The target is a four-helix bundle protein from Vibrio: MDFERLKVWQKSMLICERVHELFRGSNEFALKDQVFRSALSIPFNIAEGEERFSAKEAIRFLYIAKGSAGELLTQLILSHRLGIIETKDFTQLEASIREVSKMIAGLIRSKSGALR

We start from this antibody Fv, numbered sequentially along each chain: VH: EVQLVESGGDLVKPGGSLKLSCAASRFYFMFRPMSWVRQTPDKRLEWVATIMLKETDKYYPDSVKGRFTISRDNAKNTLYLQMSSLRSEDTAMYYCARNRSRVLAYWGQGTSVTVSS VL: DVVMTQTPLSLPVSLGDQASISCRSSQSLLGDDGNNYLHWYLQKPGQSPKVLMYKASNRASGVSDRFSGSGSGTDFTLKISRVEAEDLGVYFCSQQVSPPITFGAGTKLELK

Predicted complex (target, then binder):
Amino acid sequence: MDFERLKVWQKSMLICERVHELFRGSNEFALKDQVFRSALSIPFNIAEGEERFSAKEAIRFLYIAKGSAGELLTQLILSHRLGIIETKDFTQLEASIREVSKMIAGLIRSKSGALR
Amino acid sequence: EVQLVESGGDLVKPGGSLKLSCAASRFYFMFRPMSWVRQTPDKRLEWVATIMLKETDKYYPDSVKGRFTISRDNAKNTLYLQMSSLRSEDTAMYYCARNRSRVLAYWGQGTSVTVSS
Amino acid sequence: DVVMTQTPLSLPVSLGDQASISCRSSQSLLGDDGNNYLHWYLQKPGQSPKVLMYKASNRASGVSDRFSGSGSGTDFTLKISRVEAEDLGVYFCSQQVSPPITFGAGTKLELK
């Protein structure tokens, strides 16, 4: 399936857009850079996996994407504790990231089940 | 609609070098593997190179390995093919192609390379 | 390298005929995900190749249902139920199950 049609990829792109919107005015440049990198890594690795020559390799990239989701969540928890983002925005992003993480896990299981 | 426009094809002498470009638009270039495929005068198609999303992951057939280098500039949405040590058998129409789920789904119009003394 | 063998290399037809093109591979094209990574491209006169069929039996967007693909493993067939003038050109099969990507020699569909 083309990765642009995957709901998990689409939702991860929306997370990237929301993160850019929330941090665009922040002067915490080091944290902002880390957040942007972790956010982008999610859809990037989902797409990379879908373009590789085997389901086994695709699964490897999906695990990397799932790890990036966890890294992003940690960075957003810190950002919220530091007052950089408001509780409403953090709660919304947390829910989205956890949903994406669960969808990645489901996709890993689906591709693992298709292996002989 | 995906748009791929190749340029840089020319007449060169054996042993020469040439750099081809492919301008990409109307898709997320950074999220797609990109390929070069050539069509020789006898109309046969030969894959030349593929670069993955991770730009250090590059693949070549033995016929061009060590002589050709594929690269990408995601900021400019541009794919490149650096060719060196050119031979008469490299004479071909060179197509830029976008990979989609392990299919060469979109092809440009091509740029012509002639290697002749 | 996976060798792709197309037959016939030339296929003269009259408009309205059925046409059938064979593609055979030296190795199985079945991926570890259960899909056959065999694709068909059509190159019309004066044009670049365009994807016609992907993963053996799926038509690319905008392709007439007159085209159908079948086969699995090493033997694949492309069929045209009623040849129209727009179908004339060279048909290539190709595999992407493993690098290097390889192509058949092509089948020229042309008028008698």
């Amino acid at each position: 399936m083309d990765f642009e049609r995957l709901k998990v990829w689409q939702k991860s792109m929306l997370i990237c857009e929301r993160v850019h919107e929330l941090f665009r005015g922040s002067n915490e440049f080091a944290l902002k850079d880390q957040v942007f990198r972790s956010a982008l890594s999610i859809p990037f690795n989902i797409a990379e996996g879908e373009e590789r020559f085997s389901a086994k390799e695709a699964i490897r990239f999906l695990y990397i994407a799932k790890g990036s989701a966890g890294e992003l969540l940690t960075q957003l928890i810190l950002s919220h504790r530091l007052g950089i983002i408001e509780t409403k925005d953090f709660t919304q992003l947390e829910a989205s990231i956890r949903e994406v993480s669960k969808m990645i896990a489901g996709l890993i299981r689906s591709k693992s089940g298709a292996l002989r | 609609e995906v748009q791929l426009v190749e340029s840089g094809g020319d007449l060169v002498k054996p042993g020469g070098s040439l750099k081809l470009s492919c301008a990409a638009s109307r898709f997320y270039f950074m999220f797609r593997p990109m390929s070069w495929v050539r069509q020789t005068p006898d109309k046969r198609l030969e894959w030349v190179a593929t670069i993955m999303l991770k730009e250090t992951d590059k693949y070549y057939p033995d016929s061009v390995k060590g002589r050709f280098t594929i690269s990408r500039d995601n900021a400019k949405n541009t794919l490149y093919l650096q060719m060196s040590s050119l031979r008469s058998e490299d004479t071909a129409m060179y197509y830029c192609a976008r990979n989609r789920s392990r299919v060469l789904a979109y092809w440009g119009q091509g740029t012509s390379v002639t290697v002749s003394s | 390298d996976v060798v792709m063998t197309q037959t016939p290399l030339s296929l003269p037809v009259s408009l309205g005929d059925q046409a059938s093109i064979s593609c055979r591979s030296s190795q199985s094209l079945l991926g570890d995900d259960g899909n056959n990574y065999l694709h068909w491209y059509l190159q019309k006169p004066g044009q670049s190749p365009k994807v016609l069929m992907y993963k053996a039996s799926n038509r690319a967007s905008g392709v007439s249902d007159r085209f159908s693909g079948s086969g699995s493993g090493t033997d694949f067939t492309l069929k045209i139920s009623r040849v129209e003038a727009e179908d004339l050109g060279v048909y290539f099969c190709s595999q992407q199950v493993s690098p290097p990507i390889t192509f058949g020699a092509g089948t020229k569909l042309e008028l008698k």

Every structure and binding effect here is predicted; nothing has been measured.

## Variant 1

We begin with two heavy-chain mutations, H:M30R and H:F31Y (L: marks the light chain, and unprefixed residues are the target's). H:Met30 lies against Leu40 and Phe44, while H:Phe31 nestles among Phe3, Trp9, Met13, Pro43, Phe44 and Ala47.

Predicted binding is greatly reduced, so the start remains our working design. No reliable bound structure emerges. Adding charge and polarity to a hydrophobic patch is plausibly costly, but we cannot separate the mutations.

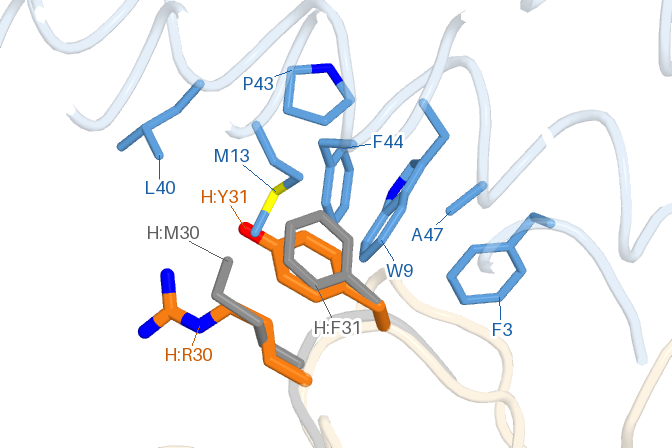
H:M30R and H:F31Y near Phe3, Trp9, Leu40 and Phe44, with old side chains gray, new ones orange and target residues blue. In every panel, a dashed line is a polar contact in that particular model; only those that persist from model to model count as bonds in the text.

## Variant 2

Next come H:R32S, H:N99S and L:D32E. H:Arg32 forms salt bridges with Asp2, Glu4 and Glu51 and touches Phe3, and H:Asn99 grazes Glu51. L:Asp32 rests against Ser54, Ala55 and Leu115, hydrogen-bonding to the backbone of Ala55 and Lys56.

This variant is far inferior by the score. H:Ser32 makes no lasting contact, H:Ser99 still only grazes Glu51, and L:Glu32 loses Lys56 and Leu115. Other heavy-chain arginines pick up Glu4, but probably cannot replace the lost bridges.

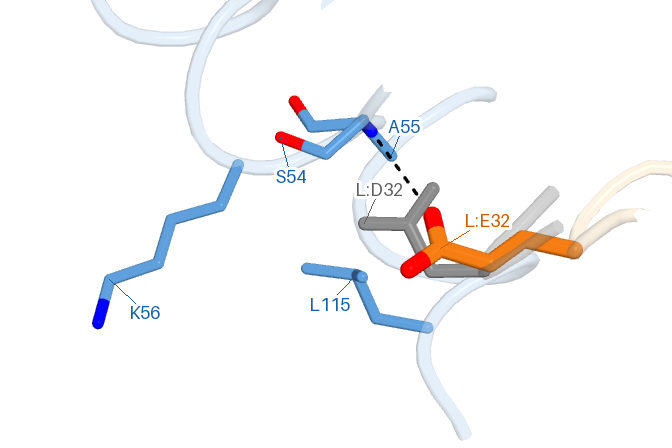
L:D32E beside Ser54, Ala55, Lys56 and Leu115.

## Variant 3

H:F31I changes only the CDR-H1 phenylalanine seated in the hydrophobic patch.

The variant is predicted to bind much more weakly. Isoleucine keeps Phe3, Trp9 and Phe44 but misses Met13, Pro43 and Ala47. Nearby, H:Tyr28 loses Trp9 and H:Met30 loses Leu40. Hydrophobicity alone seems insufficient without the ring's size and shape.

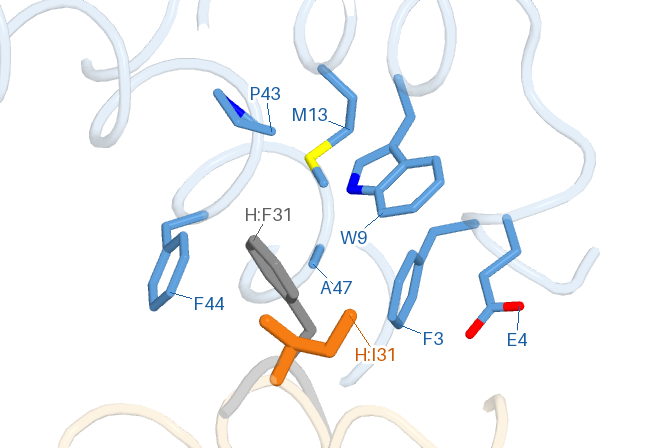
H:F31I among Phe3, Trp9, Met13 and Phe44.

## Variant 4

L:D32N puts an amide in place of the CDR-L1 carboxylate that meets the backbone of Ala55 and Lys56.

The mutation is computed to be unfavorable. Although similar in size, asparagine holds no stable contact. This suggests that the charge matters, as carboxylates suit the exposed backbone NH groups at the start of a helix.

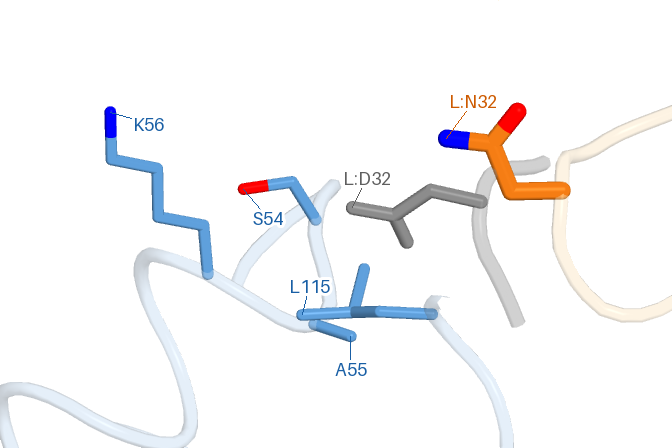
L:D32N near Ser54, Ala55 and Lys56.

## Variant 5

Now take H:P33A, at a CDR-H1 proline that leans on Glu51.

Predicted binding is greatly improved, and this becomes the working design. Alanine still touches Glu51 and adds a hydrogen bond to it from the backbone. Proline has no backbone NH to donate, which likely explains the gain. New backbone hydrogen bonds also link H:Leu53 to Glu48 and L:Asp32 to Arg116.

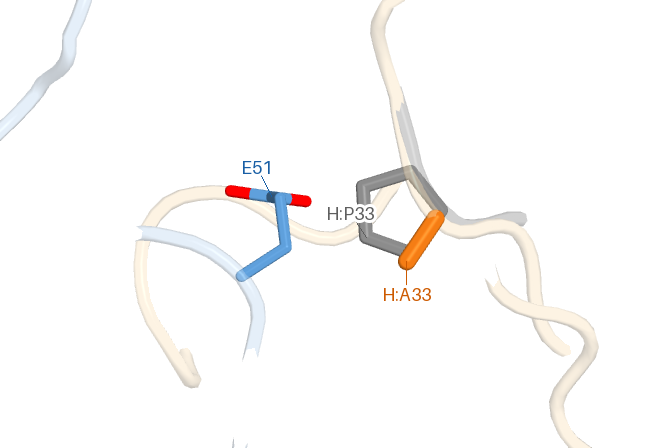
H:P33A next to Glu51.

## Variant 6

Here we combine H:L53P and H:R100S. H:Leu53, in CDR-H2, contacts Phe44, Ala47, Glu48 and Glu51, while H:Arg100, in CDR-H3, forms a salt bridge with Asp2.

The pair is superior by the score, and we carry both forward. Proline gives up Ala47 and the hydrogen bond to Glu48 but keeps the remaining packing. Serine hydrogen-bonds to Asp2, and H:Met52 gains contact with Phe53. A stiffer CDR-H2 may help, though neither mutation is tested alone.

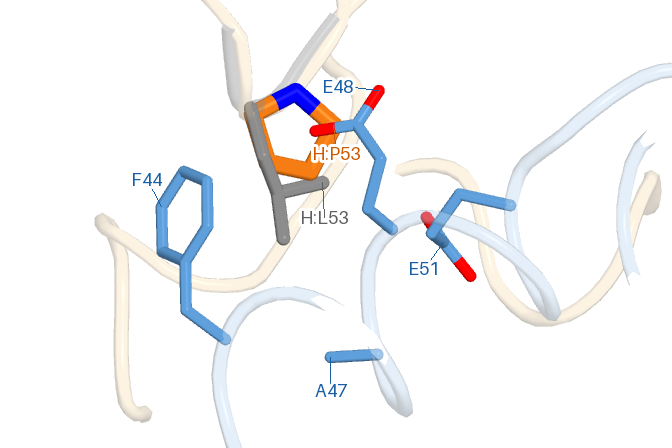
H:L53P with Phe44, Ala47, Glu48 and Glu51.

## Variant 7

This variant brings H:N99H, L:N36D and L:Q96L. H:Asn99 only brushes Glu51, L:Gln96 only brushes Phe53, and L:Asn36 has no persistent target contact.

It is predicted to bind more tightly, so all three join the working design. Histidine now lies against Phe53, while the light-chain positions gain no contacts. Packing between the rings is a plausible reason, but the light-chain mutations could contribute indirectly.

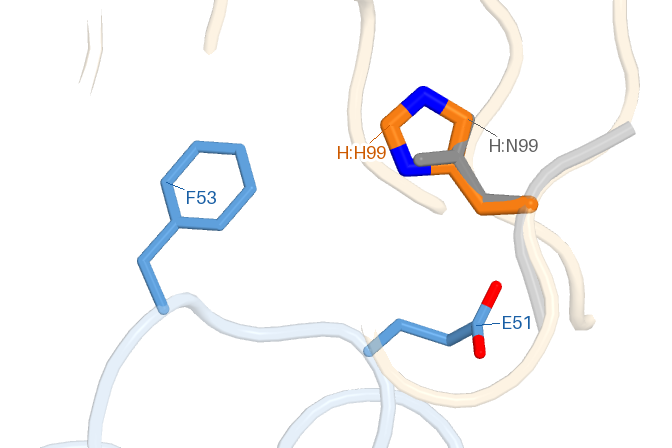
H:N99H near Glu51 and Phe53.

## Variant 8

We turn to H:A33N, H:P53Y and H:H99F. H:Ala33 hydrogen-bonds to Glu51, H:Pro53 sits against Phe44, Glu48 and Glu51, and H:His99 touches Phe53.

The combination is computed to be strongly unfavorable, and the antibody cannot be placed with confidence. Each side chain grows, so crowding is possible, but we have no contacts to confirm it.

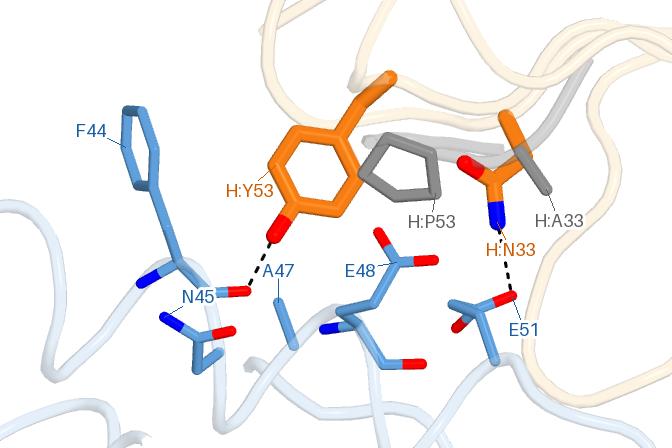
H:P53Y and H:A33N around Phe44, Glu48 and Glu51.

## Variant 9

H:F31Y appears again, now with H:P53G. The phenylalanine fills the hydrophobic patch, and the proline covers Phe44, Glu48 and Glu51.

Predicted binding is reduced. Tyrosine keeps most of the patch but loses Leu40, which H:Phe31 reaches in the working design. Glycine trades proline's packing for a backbone hydrogen bond to Glu48. The cost could lie in a hydroxyl among nonpolar groups, a looser loop, or both.

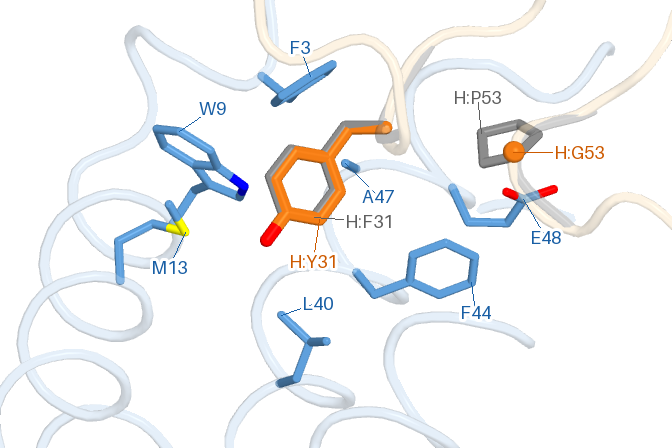
H:F31Y and H:P53G with Trp9, Leu40, Phe44 and Glu48.

## Variant 10

Consider H:Y28F with H:R102K. H:Tyr28 rests on Trp9 and Met13. H:Arg102 lies along Arg52 and Phe53 and hydrogen-bonds to the Phe53 backbone.

The pair is inferior by the score. Phenylalanine preserves the tyrosine's contacts. Lysine holds Phe53 but loses Arg52, and H:His99 slips off Phe53. That points tentatively to a role for arginine's broad, flat guanidinium group.

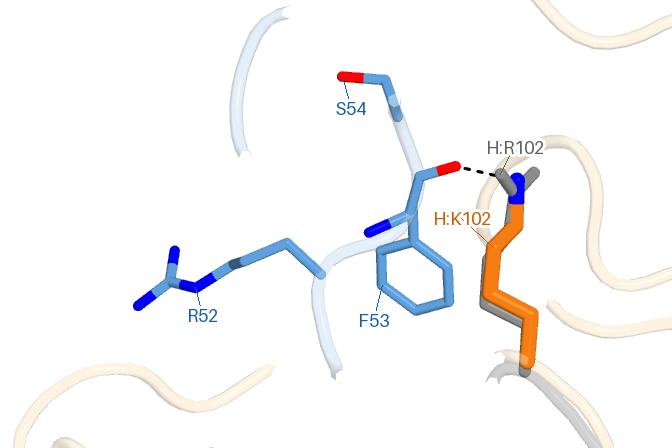
H:R102K beside Arg52, Phe53 and Ser54.

## Variant 11

H:K54M alters a CDR-H2 lysine whose backbone hydrogen-bonds to Glu48.

Predicted binding is essentially unchanged, and we keep lysine. The backbone bond survives and methionine reaches Phe61, while H:His99 loses Phe53. The gain and loss may cancel, or this side chain may matter little.

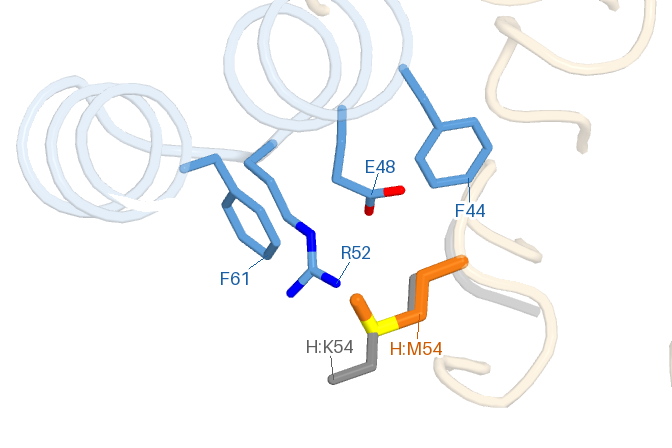
H:K54M near Glu48 and Phe61.

## Variant 12

In H:S101N, the original serine hydrogen-bonds to the Met1 backbone and, through its own backbone, to Glu51.

The mutation is computed to be about neutral, so serine stays. Asparagine retains those bonds, touches Met1 and adds a bond to the Glu50 backbone. The extra polar contact may only repay the cost of shedding water.

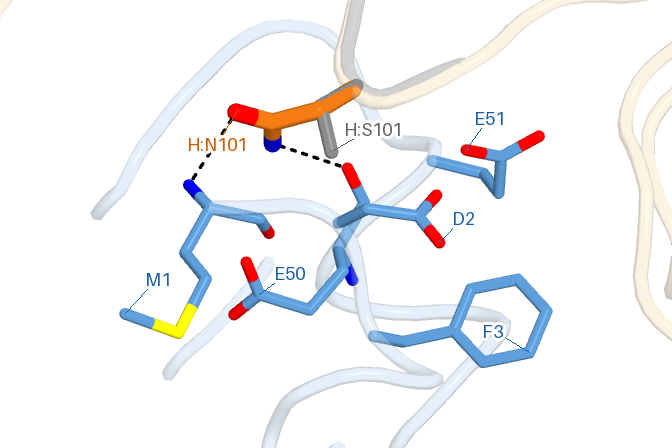
H:S101N with Met1, Glu50 and Glu51.

## Variant 13

H:R102W replaces the CDR-H3 arginine running along Arg52 and Phe53.

This variant is predicted to bind far more weakly. Tryptophan still touches both, but its hydrogen bond goes to the backbone of Arg52 instead of Phe53, and H:Tyr59 loses its contact with Phe53. The rigid indole may disturb the fit, although these modest shifts do not fully explain so large a drop.

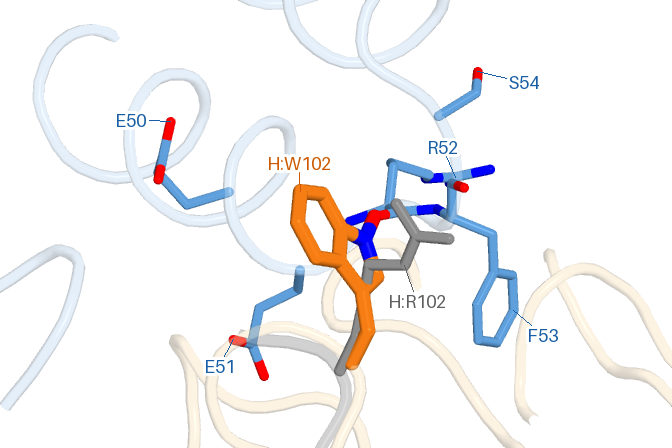
H:R102W alongside Glu51, Arg52 and Phe53.

## Variant 14

Now we pair H:Y28W with H:R32M. The tyrosine covers Trp9 and Met13, and the arginine bridges Asp2, Glu4 and Glu51 while touching Phe3.

By the score, the result is markedly inferior. Tryptophan keeps the same partners, whereas methionine retains only Phe3. As in variant 2, the missing salt bridges are the likeliest cause.

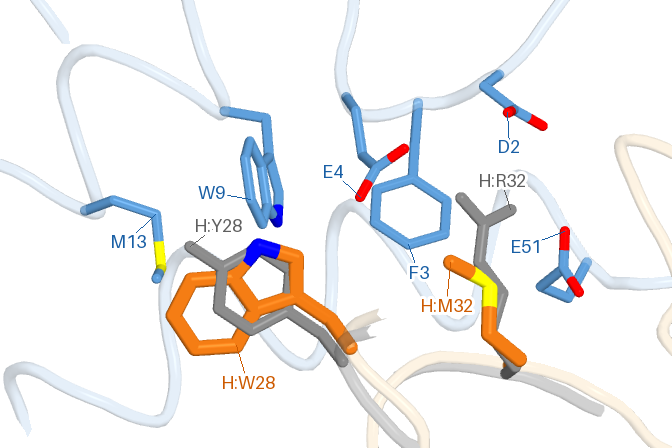
H:R32M and H:Y28W near Asp2, Glu4, Trp9, Met13 and Glu51.

## Variant 15

Here the mutations are H:F31P, H:R32K and H:Y59W. The original residues engage the hydrophobic patch, the acidic cluster and Phe53, respectively.

Predicted binding is sharply reduced. Proline scarcely reaches the patch, and H:Tyr28 and H:Met30 lose packing too. Lysine bridges Asp2 and Glu4 but merely touches Glu51, and tryptophan leaves Phe53 to graze Arg52. The vacated patch probably matters, as in variant 3, though all three mutations may contribute.

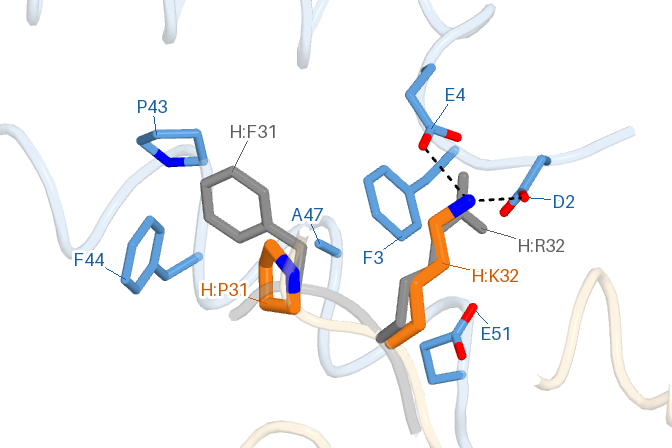
H:F31P and H:R32K among Asp2, Phe3, Glu4, Phe44 and Glu51.

## What the predictions favor

The best design is variant 7, carrying H:P33A, H:L53P, H:N99H, H:R100S, L:N36D and L:Q96L. It has a confidently modelled interface and is predicted to bind much more tightly than the start.

Its sequence is: VH: EVQLVESGGDLVKPGGSLKLSCAASRFYFMFRAMSWVRQTPDKRLEWVATIMPKETDKYYPDSVKGRFTISRDNAKNTLYLQMSSLRSEDTAMYYCARHSSRVLAYWGQGTSVTVSS VL: DVVMTQTPLSLPVSLGDQASISCRSSQSLLGDDGNDYLHWYLQKPGQSPKVLMYKASNRASGVSDRFSGSGSGTDFTLKISRVEAEDLGVYFCSQLVSPPITFGAGTKLELK

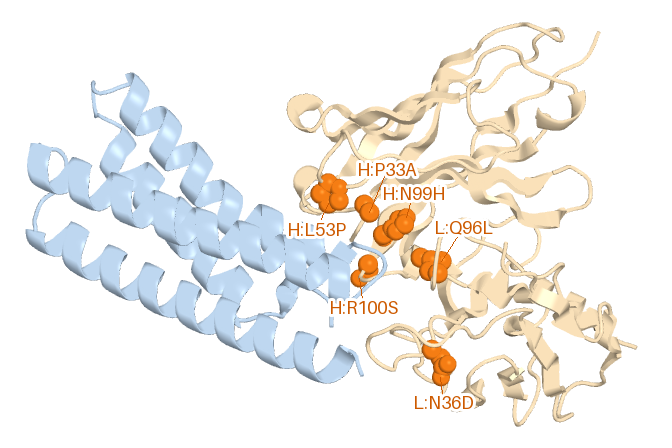
The final complex, with the target pale blue, the binder pale orange and side chains that differ from the start as orange spheres.

So what does this target want? On the patch around Phe3, Trp9 and Phe44, the predictions favor phenylalanine at H:31, flanked by an aromatic residue at H:28 and a nonpolar one at H:30. For Asp2, Glu4 and Glu51, they favor arginine at H:32, although it is never mutated alone. Beside it, they favor a small residue at H:33 with a free backbone NH for Glu51, our clearest single gain.

Around the Arg52–Phe53 loop, the preferred arrangement has H:Arg102, packing from H:Met52, H:Tyr59, H:His99 and L:Pro99, and a salt bridge from H:Asp57. Just beyond, the short, charged L:Asp32 suits the backbone of Ala55 and Lys56. H:Pro53 and H:Ser100 are favored as a pair, while H:54 and H:101 each tolerate the replacement tried.

The predictions argue against removing the ring at H:31, neutralizing H:32 or L:32, putting lysine or tryptophan at H:102, or enlarging H:33, H:53 and H:99 together.